Q: Which surface does this nanobody cover on its target, the YciI family protein from Planomicrobium okeanokoites?

Target sequence: MKYLCLGYYNKEKMDALPTEEVEGIMLECQTHIKNLYSSSNVLMDVGISQEVHRLKRVNGEIQTESGMPNQLEKVIGSAFILEAENMDKAIQIASLHPTVQVKRGEQLGWEIEIFAIDSFDLKE

Starting binder: EVQLVESGGGLVQAGESLRLSCAASGSIISGFLIGWYRQPPGKQREGVAAIIGYDKIRYAESVKGRFAISKANAKNTVYLQMNSLRPEDTAVYYCKVWERYQFYWGQGTQVTVSS

Computed backbone of the complex, before any changes:
């Protein structure tokens, strides 16, 4: 079964960090991401830009806007897909991710949400 | 692999301006940290300006008000506008990005400011 994992952070708390601390945290993430990748359960890991383009229907028309995320307390920082036997196993694998392994993340609003994927269809 | 190429350095007189460019290839510049660093003659490399968290801008105190960092995502390029240059700004300038769980550095561009 496949699971979508979304990693989040608090933007205000991350923005408050000195540059040197951010660099140190990023180096720490390198070790943990290697551990996760060595498990061979990661099917996809997606890097994303934080400029958001939004489309919604307003008064019968599709409207677009762009900018920063609407929710600054919980911003997507990572997204990856796992292959696992069940949710318990998916949680165990996702626990290797830097988002929950880097202790400093506790003060920075780091967390992972895990969703079972109901349908997975690769076009062509 | 991500590759960074700085350009726009040169020899200028005090009070003049230069604009440095850092063009990326091999990936889009979307990292959590993008910055400019410099190494003055005989000194250690020091931070100059950074964009952190995709939009938070930080400057070293010595350049605040004179330098401006920006990025053009459509051109995959980061800029450093350097105004009111001083002889103390003489250094090799490097760009640095965080991408794909790694830090990448450019090879540097020389800026020399004569009085």
């Amino acid at each position: 079964m496949k699971y979508l994992c979304l990693g989040y952070y608090n933007k205000e708390k991350m923005d408050a960090l000195p540059t040197e601390e951010v660099e140190g945290i990023m180096l720490e993430c390198q070790t943990h991401i290697k551990n996760l990748y060595s498990s061979s359960n990661v099917l996809m890991d997606v890097g994303i830009s934080q400029e958001v383009h939004r489309l919604k229907r307003v008064n019968g028309e599709i409207q677009t806007e762009s900018g920063m995320p609407n929710q600054l307390e919980k911003v997507i920082g990572s997204a990856f897909i796992l292959e696992a036997e069940n949710m318990d196993k998916a949680i165990q694998i996702a626990s290797l991710h830097p988002t929950v392994q880097v202790k400093r993340g506790e003060q920075l609003g780091w967390e992972i949400e895990i969703f079972a994927i109901d349908s997975f269809d690769l076009k062509e | 692999e991500v590759q960074l190429v700085e350009s726009g350095g040169g020899l200028v007189q005090a009070g003049e301006s230069l604009r440095l460019s850092c063009a990326a290839s091999g990936s889009i510049i979307s990292g959590f940290l993008i910055g400019w660093y410099r190494q003055p003659p005989g000194k250690q490399r020091e931070g100059v300006a950074a964009i952190i968290g995709y939009d938070k801008i930080r400057y070293a105190e010595s350049v605040k008000g004179r330098f401006a960092i920006s990025k053009a995502n459509a051109k995959n390029t980061v800029y450093l506008q350097m105004n009111s240059l001083r002889p103390e700004d003489t250094a090799v300038y490097y760009c640095k990005v965080w991408e794909r769980y790694q830090f990448y550095w450019g090879q540097g561009t020389q800026v020399t400011v004569s009085s």

A: It covers a mostly helical patch, where the target's nonpolar M14, V22 and M26 lie among charged K11, D15 and E23. Numbering is sequential along each chain, and edits are always to the binder. All structures and binding outcomes here come from computation rather than measurement.

Q: In CDR2, I52 rests against target T19 and V22. Is I52->H worth pursuing?

A: Yes, it is predicted to bind better and becomes the running best. Histidine keeps the V22 contact, while binder A50 meets target T19 and binder R58 gains a hydrogen bond to the target's A16 backbone. The benefit may come through these neighbours.

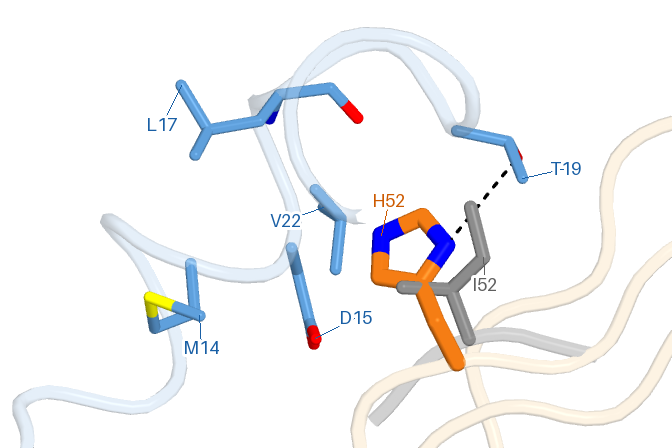
I52->H near target T19 and V22, with the old side chain gray, the new one orange and target residues blue. These views use one predicted model apiece and draw its polar contacts as dashes; the text goes by what most predictions agree on, which may be fewer bonds.

Q: D55 in CDR2 forms a salt bridge with target K11, close to the like-charged D15. Is D55->E worse than the running best?

A: Yes, predicted binding is worse. Glutamate finds no steady contact, and binder G53 loses its backbone hydrogen bond to K11. The charge is unchanged, so the extra length probably misplaces it.

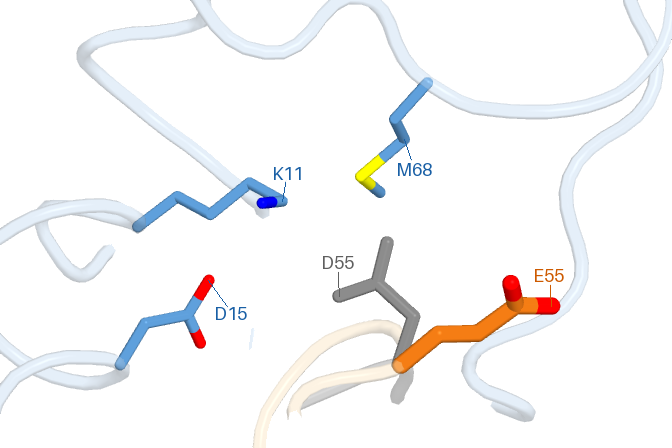
D55->E beside target K11 and D15.

Q: R58 in CDR2 hydrogen-bonds to the target backbone at D15, A16 and L17. After R58->K, does the binder attach better?

A: No, it is modelled to attach about as before, so arginine stays. Lysine keeps the D15 and L17 bonds, suggesting that the A16 bond is dispensable.

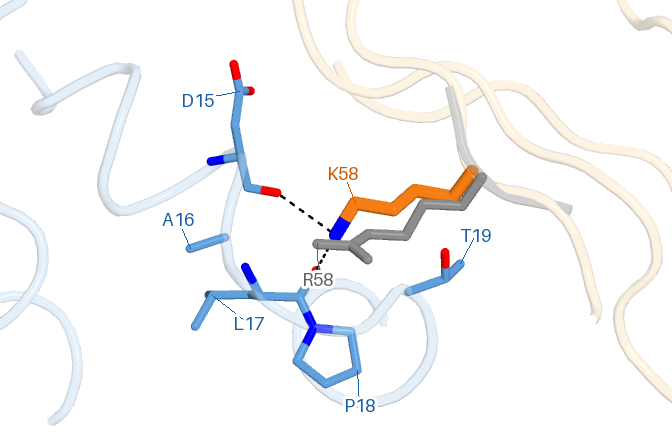
R58->K beside target D15, A16 and L17.

Q: D55 pairs with target K11, and F103 in CDR3 lies against target E23, M26 and L27. Is D55->S + F103->Y worth pursuing?

A: No, predicted binding is far worse. Tyrosine keeps the packing and bonds to E23's backbone, while serine offers K11 a hydrogen bond in place of the salt bridge. Losing the charge may be costly, but neither edit is isolated.

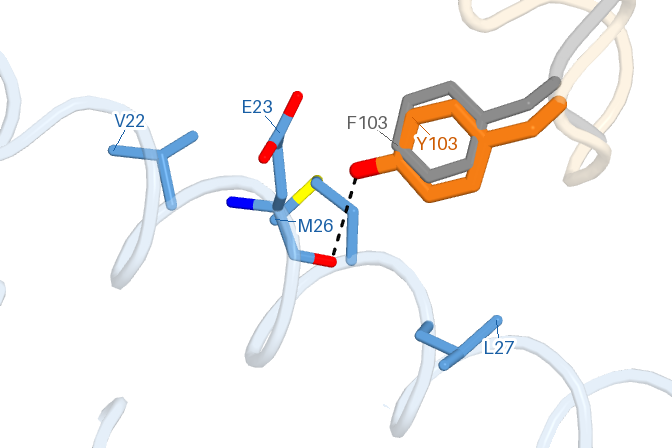
F103->Y against target E23, M26 and L27.

Q: L33 in CDR1 leans on target E23. Is L33->S worse than the running best?

A: Yes, far worse in the prediction. Serine only grazes E23, and new hydrogen bonds elsewhere do not compensate. A small polar side chain probably leaves unfilled the space that leucine occupies against the helix.

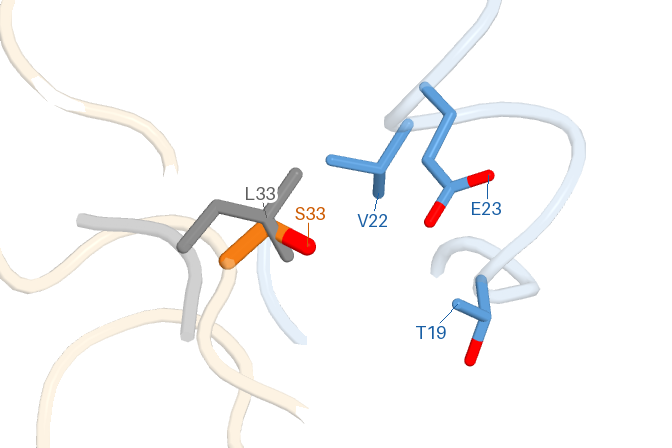
L33->S near target T19, V22 and E23.

Q: K56 in CDR2 sits against target D15. Does K56->H make the binder attach better?

A: No, it is expected to attach less well. Histidine keeps the contact and even bonds to D15's backbone, but it is mostly uncharged, so it may suit this acidic spot less than lysine.

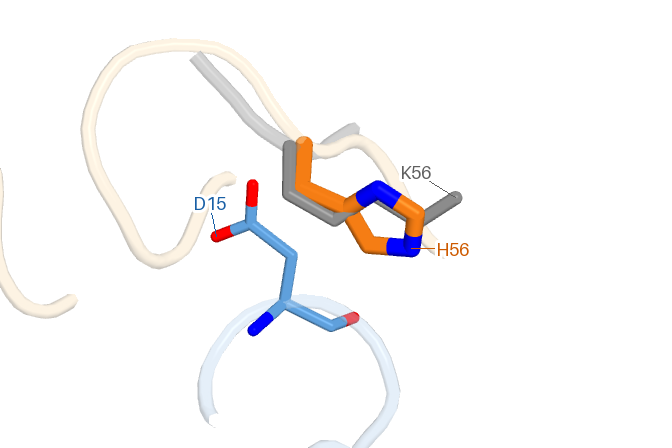
K56->H beside target D15.

Q: In CDR2, G53's backbone bonds to target K11, and Y54 touches target Q50 and E51. Is G53->I + Y54->I worth pursuing?

A: No, computed binding is far worse. I53 reaches target M14, and I54 meets target Y9, K11, D15 and Q50, but binder D55 loses its salt bridge and H52 its packing. Adjacent branched side chains may push the loop out of position.

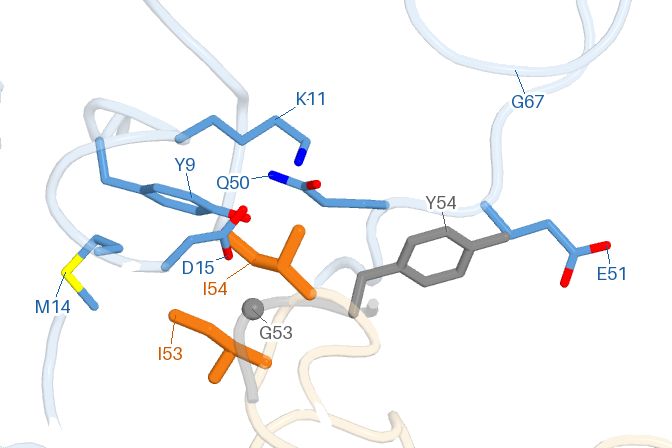
G53->I + Y54->I near target Y9, K11, M14 and Q50.

Q: H52 contacts target V22, while Q102 in CDR3 just brushes target Q30. Is H52->I + Q102->E worse than the running best?

A: Yes, it is predicted to be worse, although glutamate hydrogen-bonds to Q30. Isoleucine regains target T19, while the contacts that binder A50 and R58 gain with histidine disappear. Undoing that earlier edit plausibly contributes.

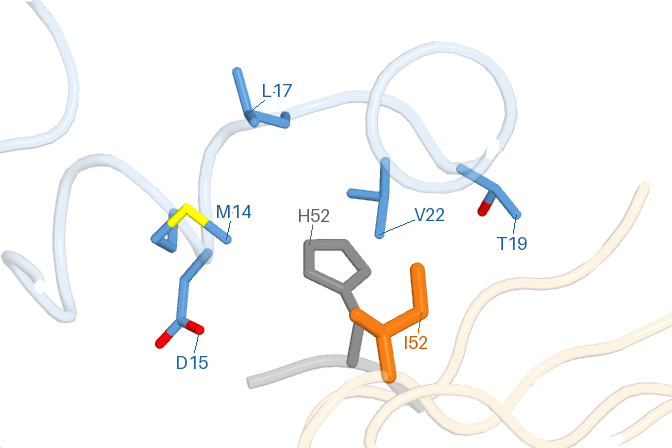
H52->I near target T19 and V22.

Q: F32 in CDR1 nestles against target Y9 and M26, and D55 pairs with target K11. After F32->E + D55->Y, does the binder attach better?

A: No, it is modelled to attach far less well. Glutamate scarcely reaches M26, and tyrosine trades the salt bridge for contact with target M68. Putting charge in a nonpolar patch and removing a charge pair could both hurt.

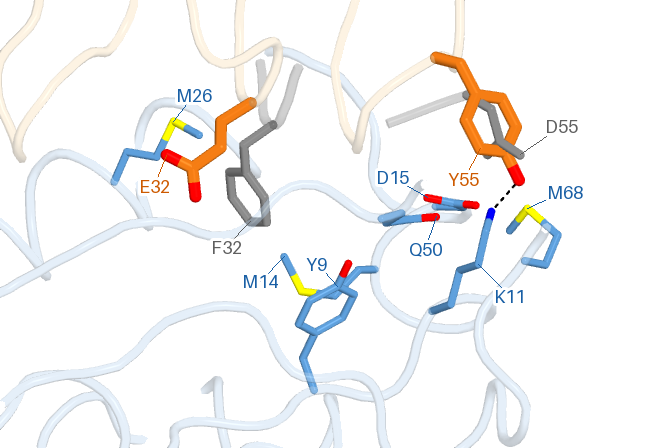
F32->E + D55->Y near target Y9, K11, M26 and M68.

Q: S30 in CDR1 skims target I48, S49 and Q50. Y101 in CDR3 touches target I33, and its backbone bonds to target Q30. Is S30->G + Y101->I worth pursuing?

A: No, predicted binding is worse. Isoleucine keeps both contacts and adds target Y37, while glycine still skims Q50. These contacts do not explain the decline.

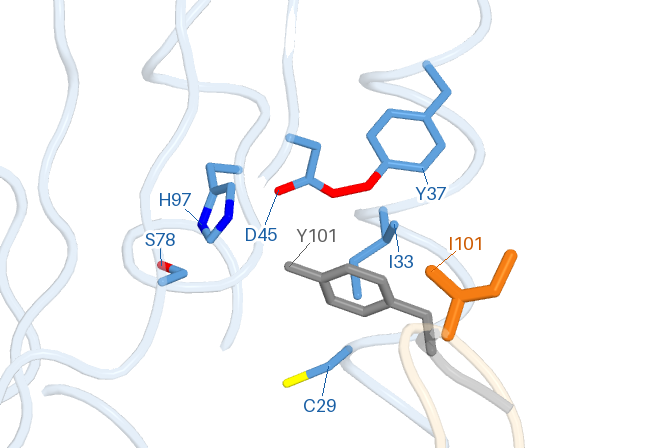
Y101->I near target I33 and Y37.

Q: L33 touches target E23, and D55 pairs with target K11. Is L33->I + D55->Y worse than the running best?

A: Yes, it is computed to be far worse. Isoleucine adds target V22, while tyrosine again settles on target M68. Every replacement of D55 so far loses the salt bridge and fares worse, making it the likelier cause, though I33 may contribute.

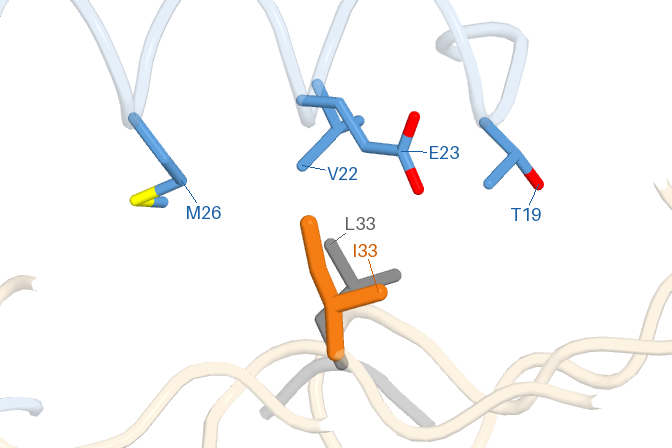
L33->I beside target V22 and E23.

Q: Y54 touches target Q50 and E51, and F103 covers target E23, M26 and L27. Does Y54->F + F103->L make the binder attach better?

A: No, it is expected to attach less well. F54 keeps only Q50, and L103 leaves its patch, merely grazing target Q30. The lost packing may outweigh a new salt bridge from binder R100 to target D45.

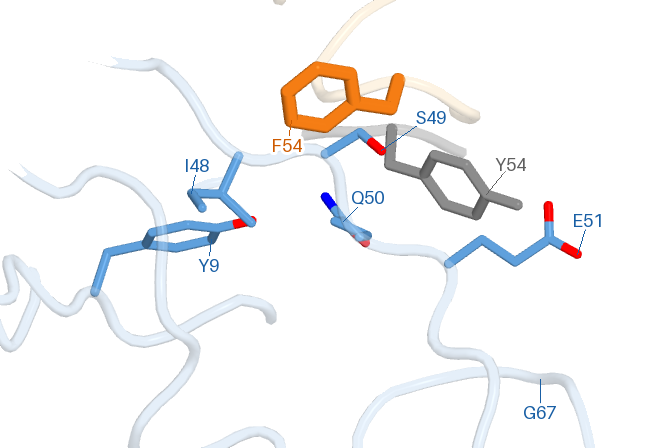
Y54->F near target Q50 and E51.

Q: F32 rests on target Y9 and M26, and R58 bonds to the target backbone from D15 to L17. Is F32->Y + R58->K worth pursuing?

A: Yes, it is predicted to bind better, and both edits enter the running best. Tyrosine keeps the ring's contacts, adds target M14 and V22, and hydrogen-bonds to D15 and the M14 backbone. Lysine again drops the A16 bond. Since R58->K alone is neutral, tyrosine probably supplies the gain.

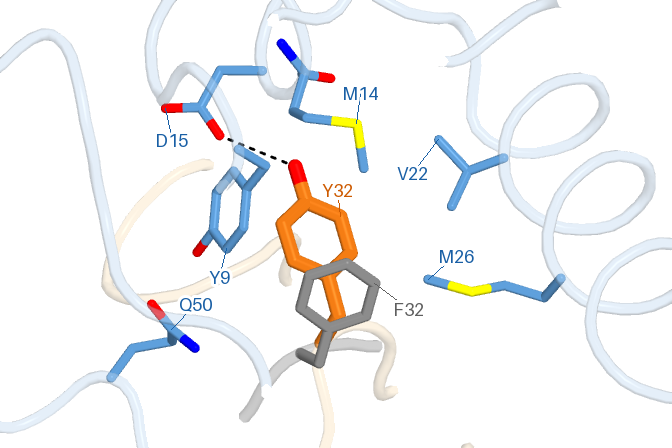
F32->Y among target Y9, M14, D15, V22 and M26.

Q: Y101 now hydrogen-bonds to target H97, besides contacting Q30 and I33. Is Y101->L worse than the running best?

A: Yes, modelled binding is worse. Leucine keeps Q30 and I33 and adds target Y37, but loses the H97 bond. Together with the earlier isoleucine variant, this suggests that the site prefers tyrosine's ring and hydroxyl to aliphatic bulk.

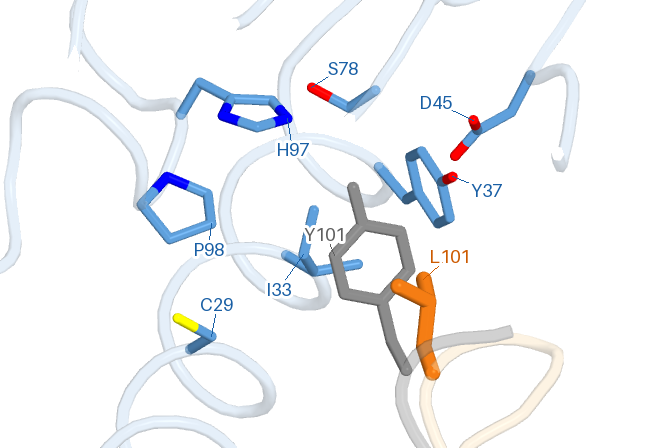
Y101->L near target I33, Y37 and H97.

Q: F103 still covers target E23, M26 and L27. After F103->L alone, does the binder attach better?

A: No, it is predicted to attach far less well. Leucine gives up that patch, and binder Y32 loses its hydrogen bonds and its contact with target Y9. The broad ring may help seat the whole binder on the helix.

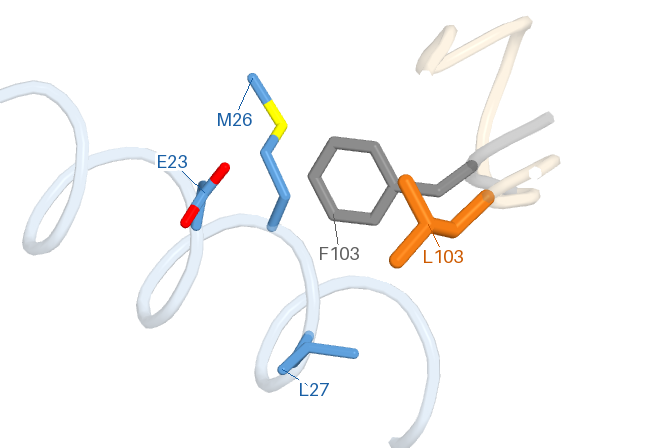
F103->L beside target E23, M26 and L27.

Q: H52 now touches target T19 and V22, hydrogen-bonding to T19, while Y54 lies against target Q50, E51 and M68. Is H52->L + Y54->G worth pursuing?

A: Yes, computed binding is better, making this the running best. Leucine keeps only V22, glycine has no steady contact, and binder Y32 loses its hydrogen bonds. Binder L33 gains target M26, and D55 gains M68. The contacts do not readily explain the improvement; glycine may relax the loop, but neither edit is isolated.

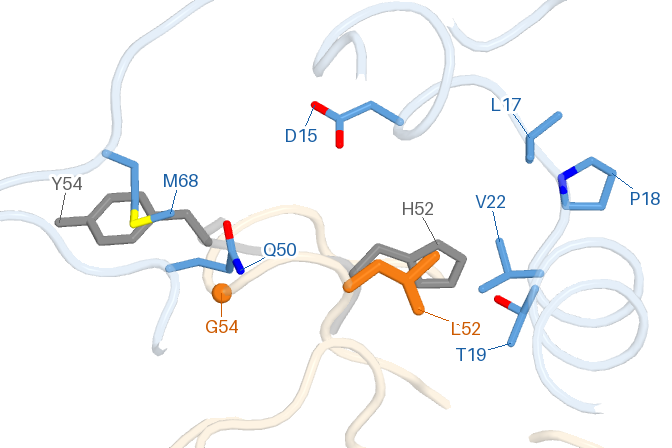
H52->L + Y54->G near target T19, V22, Q50 and M68.

Q: I57 in CDR2 has no lasting contact with the target. Is I57->L worse than the running best?

A: No, it is predicted to be equivalent, and isoleucine stays. Leucine makes no steady contact either, which likely explains the tolerance.

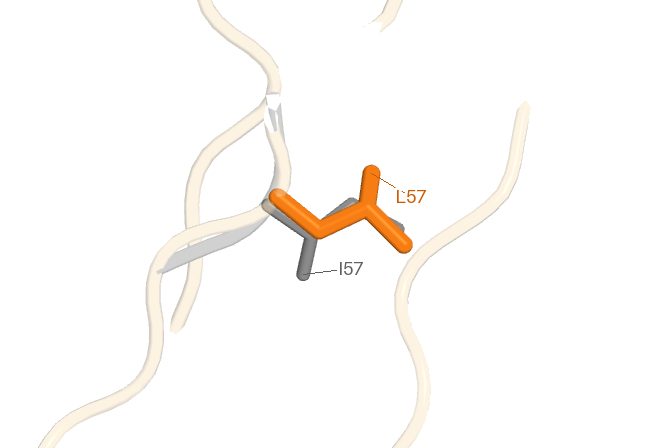
I57->L, with no target residue close enough to be drawn.

Q: G53 now lightly touches target Q50 and M68. Does G53->P make the binder attach better?

A: No, it is modelled to attach far less well. Proline presses on target M14 and V22, while binder Y32 leaves them and target Y9, shifting toward target G47 and G77. The rigid proline appears to displace the tyrosine.

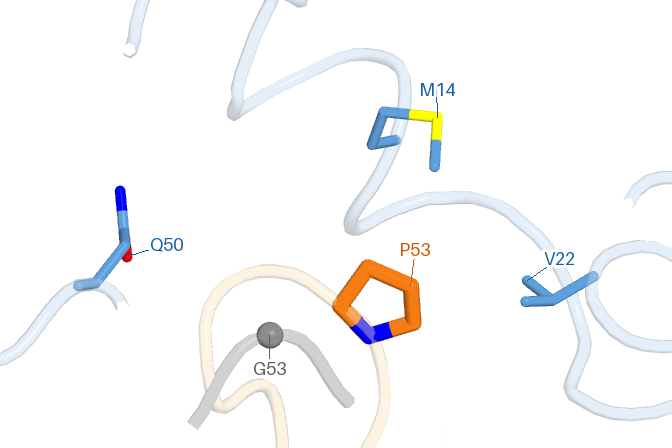
G53->P near target M14, V22 and Q50.

Q: In CDR1, I29 has no steady target contact, and S30 rests on target S49. Is I29->L + S30->R worth pursuing?

A: Not for binding, which is predicted to be unchanged, so neither edit is kept. Leucine stays off the target, and arginine touches the same S49, apparently finding no partner for its charge.

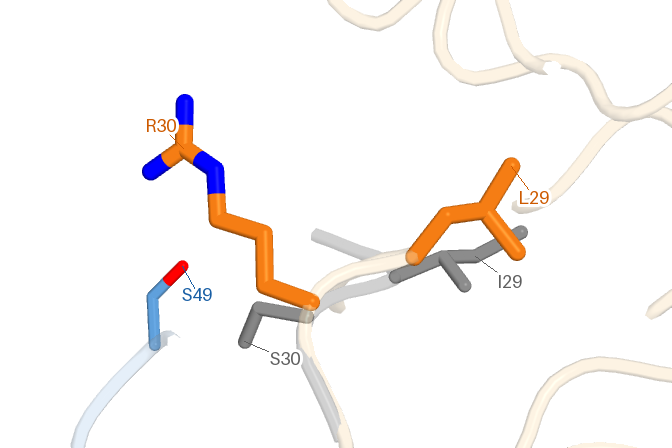
I29->L + S30->R with target S49.

Q: Which design is best overall?

A: The one carrying F32->Y + I52->L + Y54->G + R58->K, which is predicted to bind far better than the start, with a confidently modelled interface.

Final binder: EVQLVESGGGLVQAGESLRLSCAASGSIISGYLIGWYRQPPGKQREGVAAILGGDKIKYAESVKGRFAISKANAKNTVYLQMNSLRPEDTAVYYCKVWERYQFYWGQGTQVTVSS

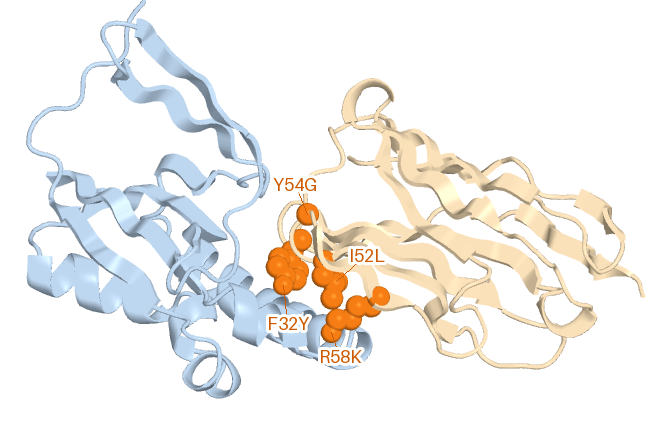
The final complex, with the target pale blue, the binder pale orange and side chains that differ from the start as orange spheres.

Q: What does this target want from a binder?

A: The predictions favor aromatic side chains on its helical face: Y32 against target Y9, M14, V22 and M26, F103 across target E23, M26 and L27, and Y101 reaching target I33 and H97. Binder position 33 appears to need nonpolar bulk, and leucine at 52 suits target V22 when accompanied by glycine at 54.

Around that core, they favor a short acidic D55 for target K11, a positive K56 beside target D15, and lysine or arginine at 58 for the target backbone. Binder Y37 and K96 engage target E23, and binder W98 covers target M26 and Q30, though no variant tests them.

They argue against filling in G53, shrinking L33, lengthening or neutralizing D55, and replacing the rings at 101 and 103 with aliphatic chains, even when such edits bring new contacts.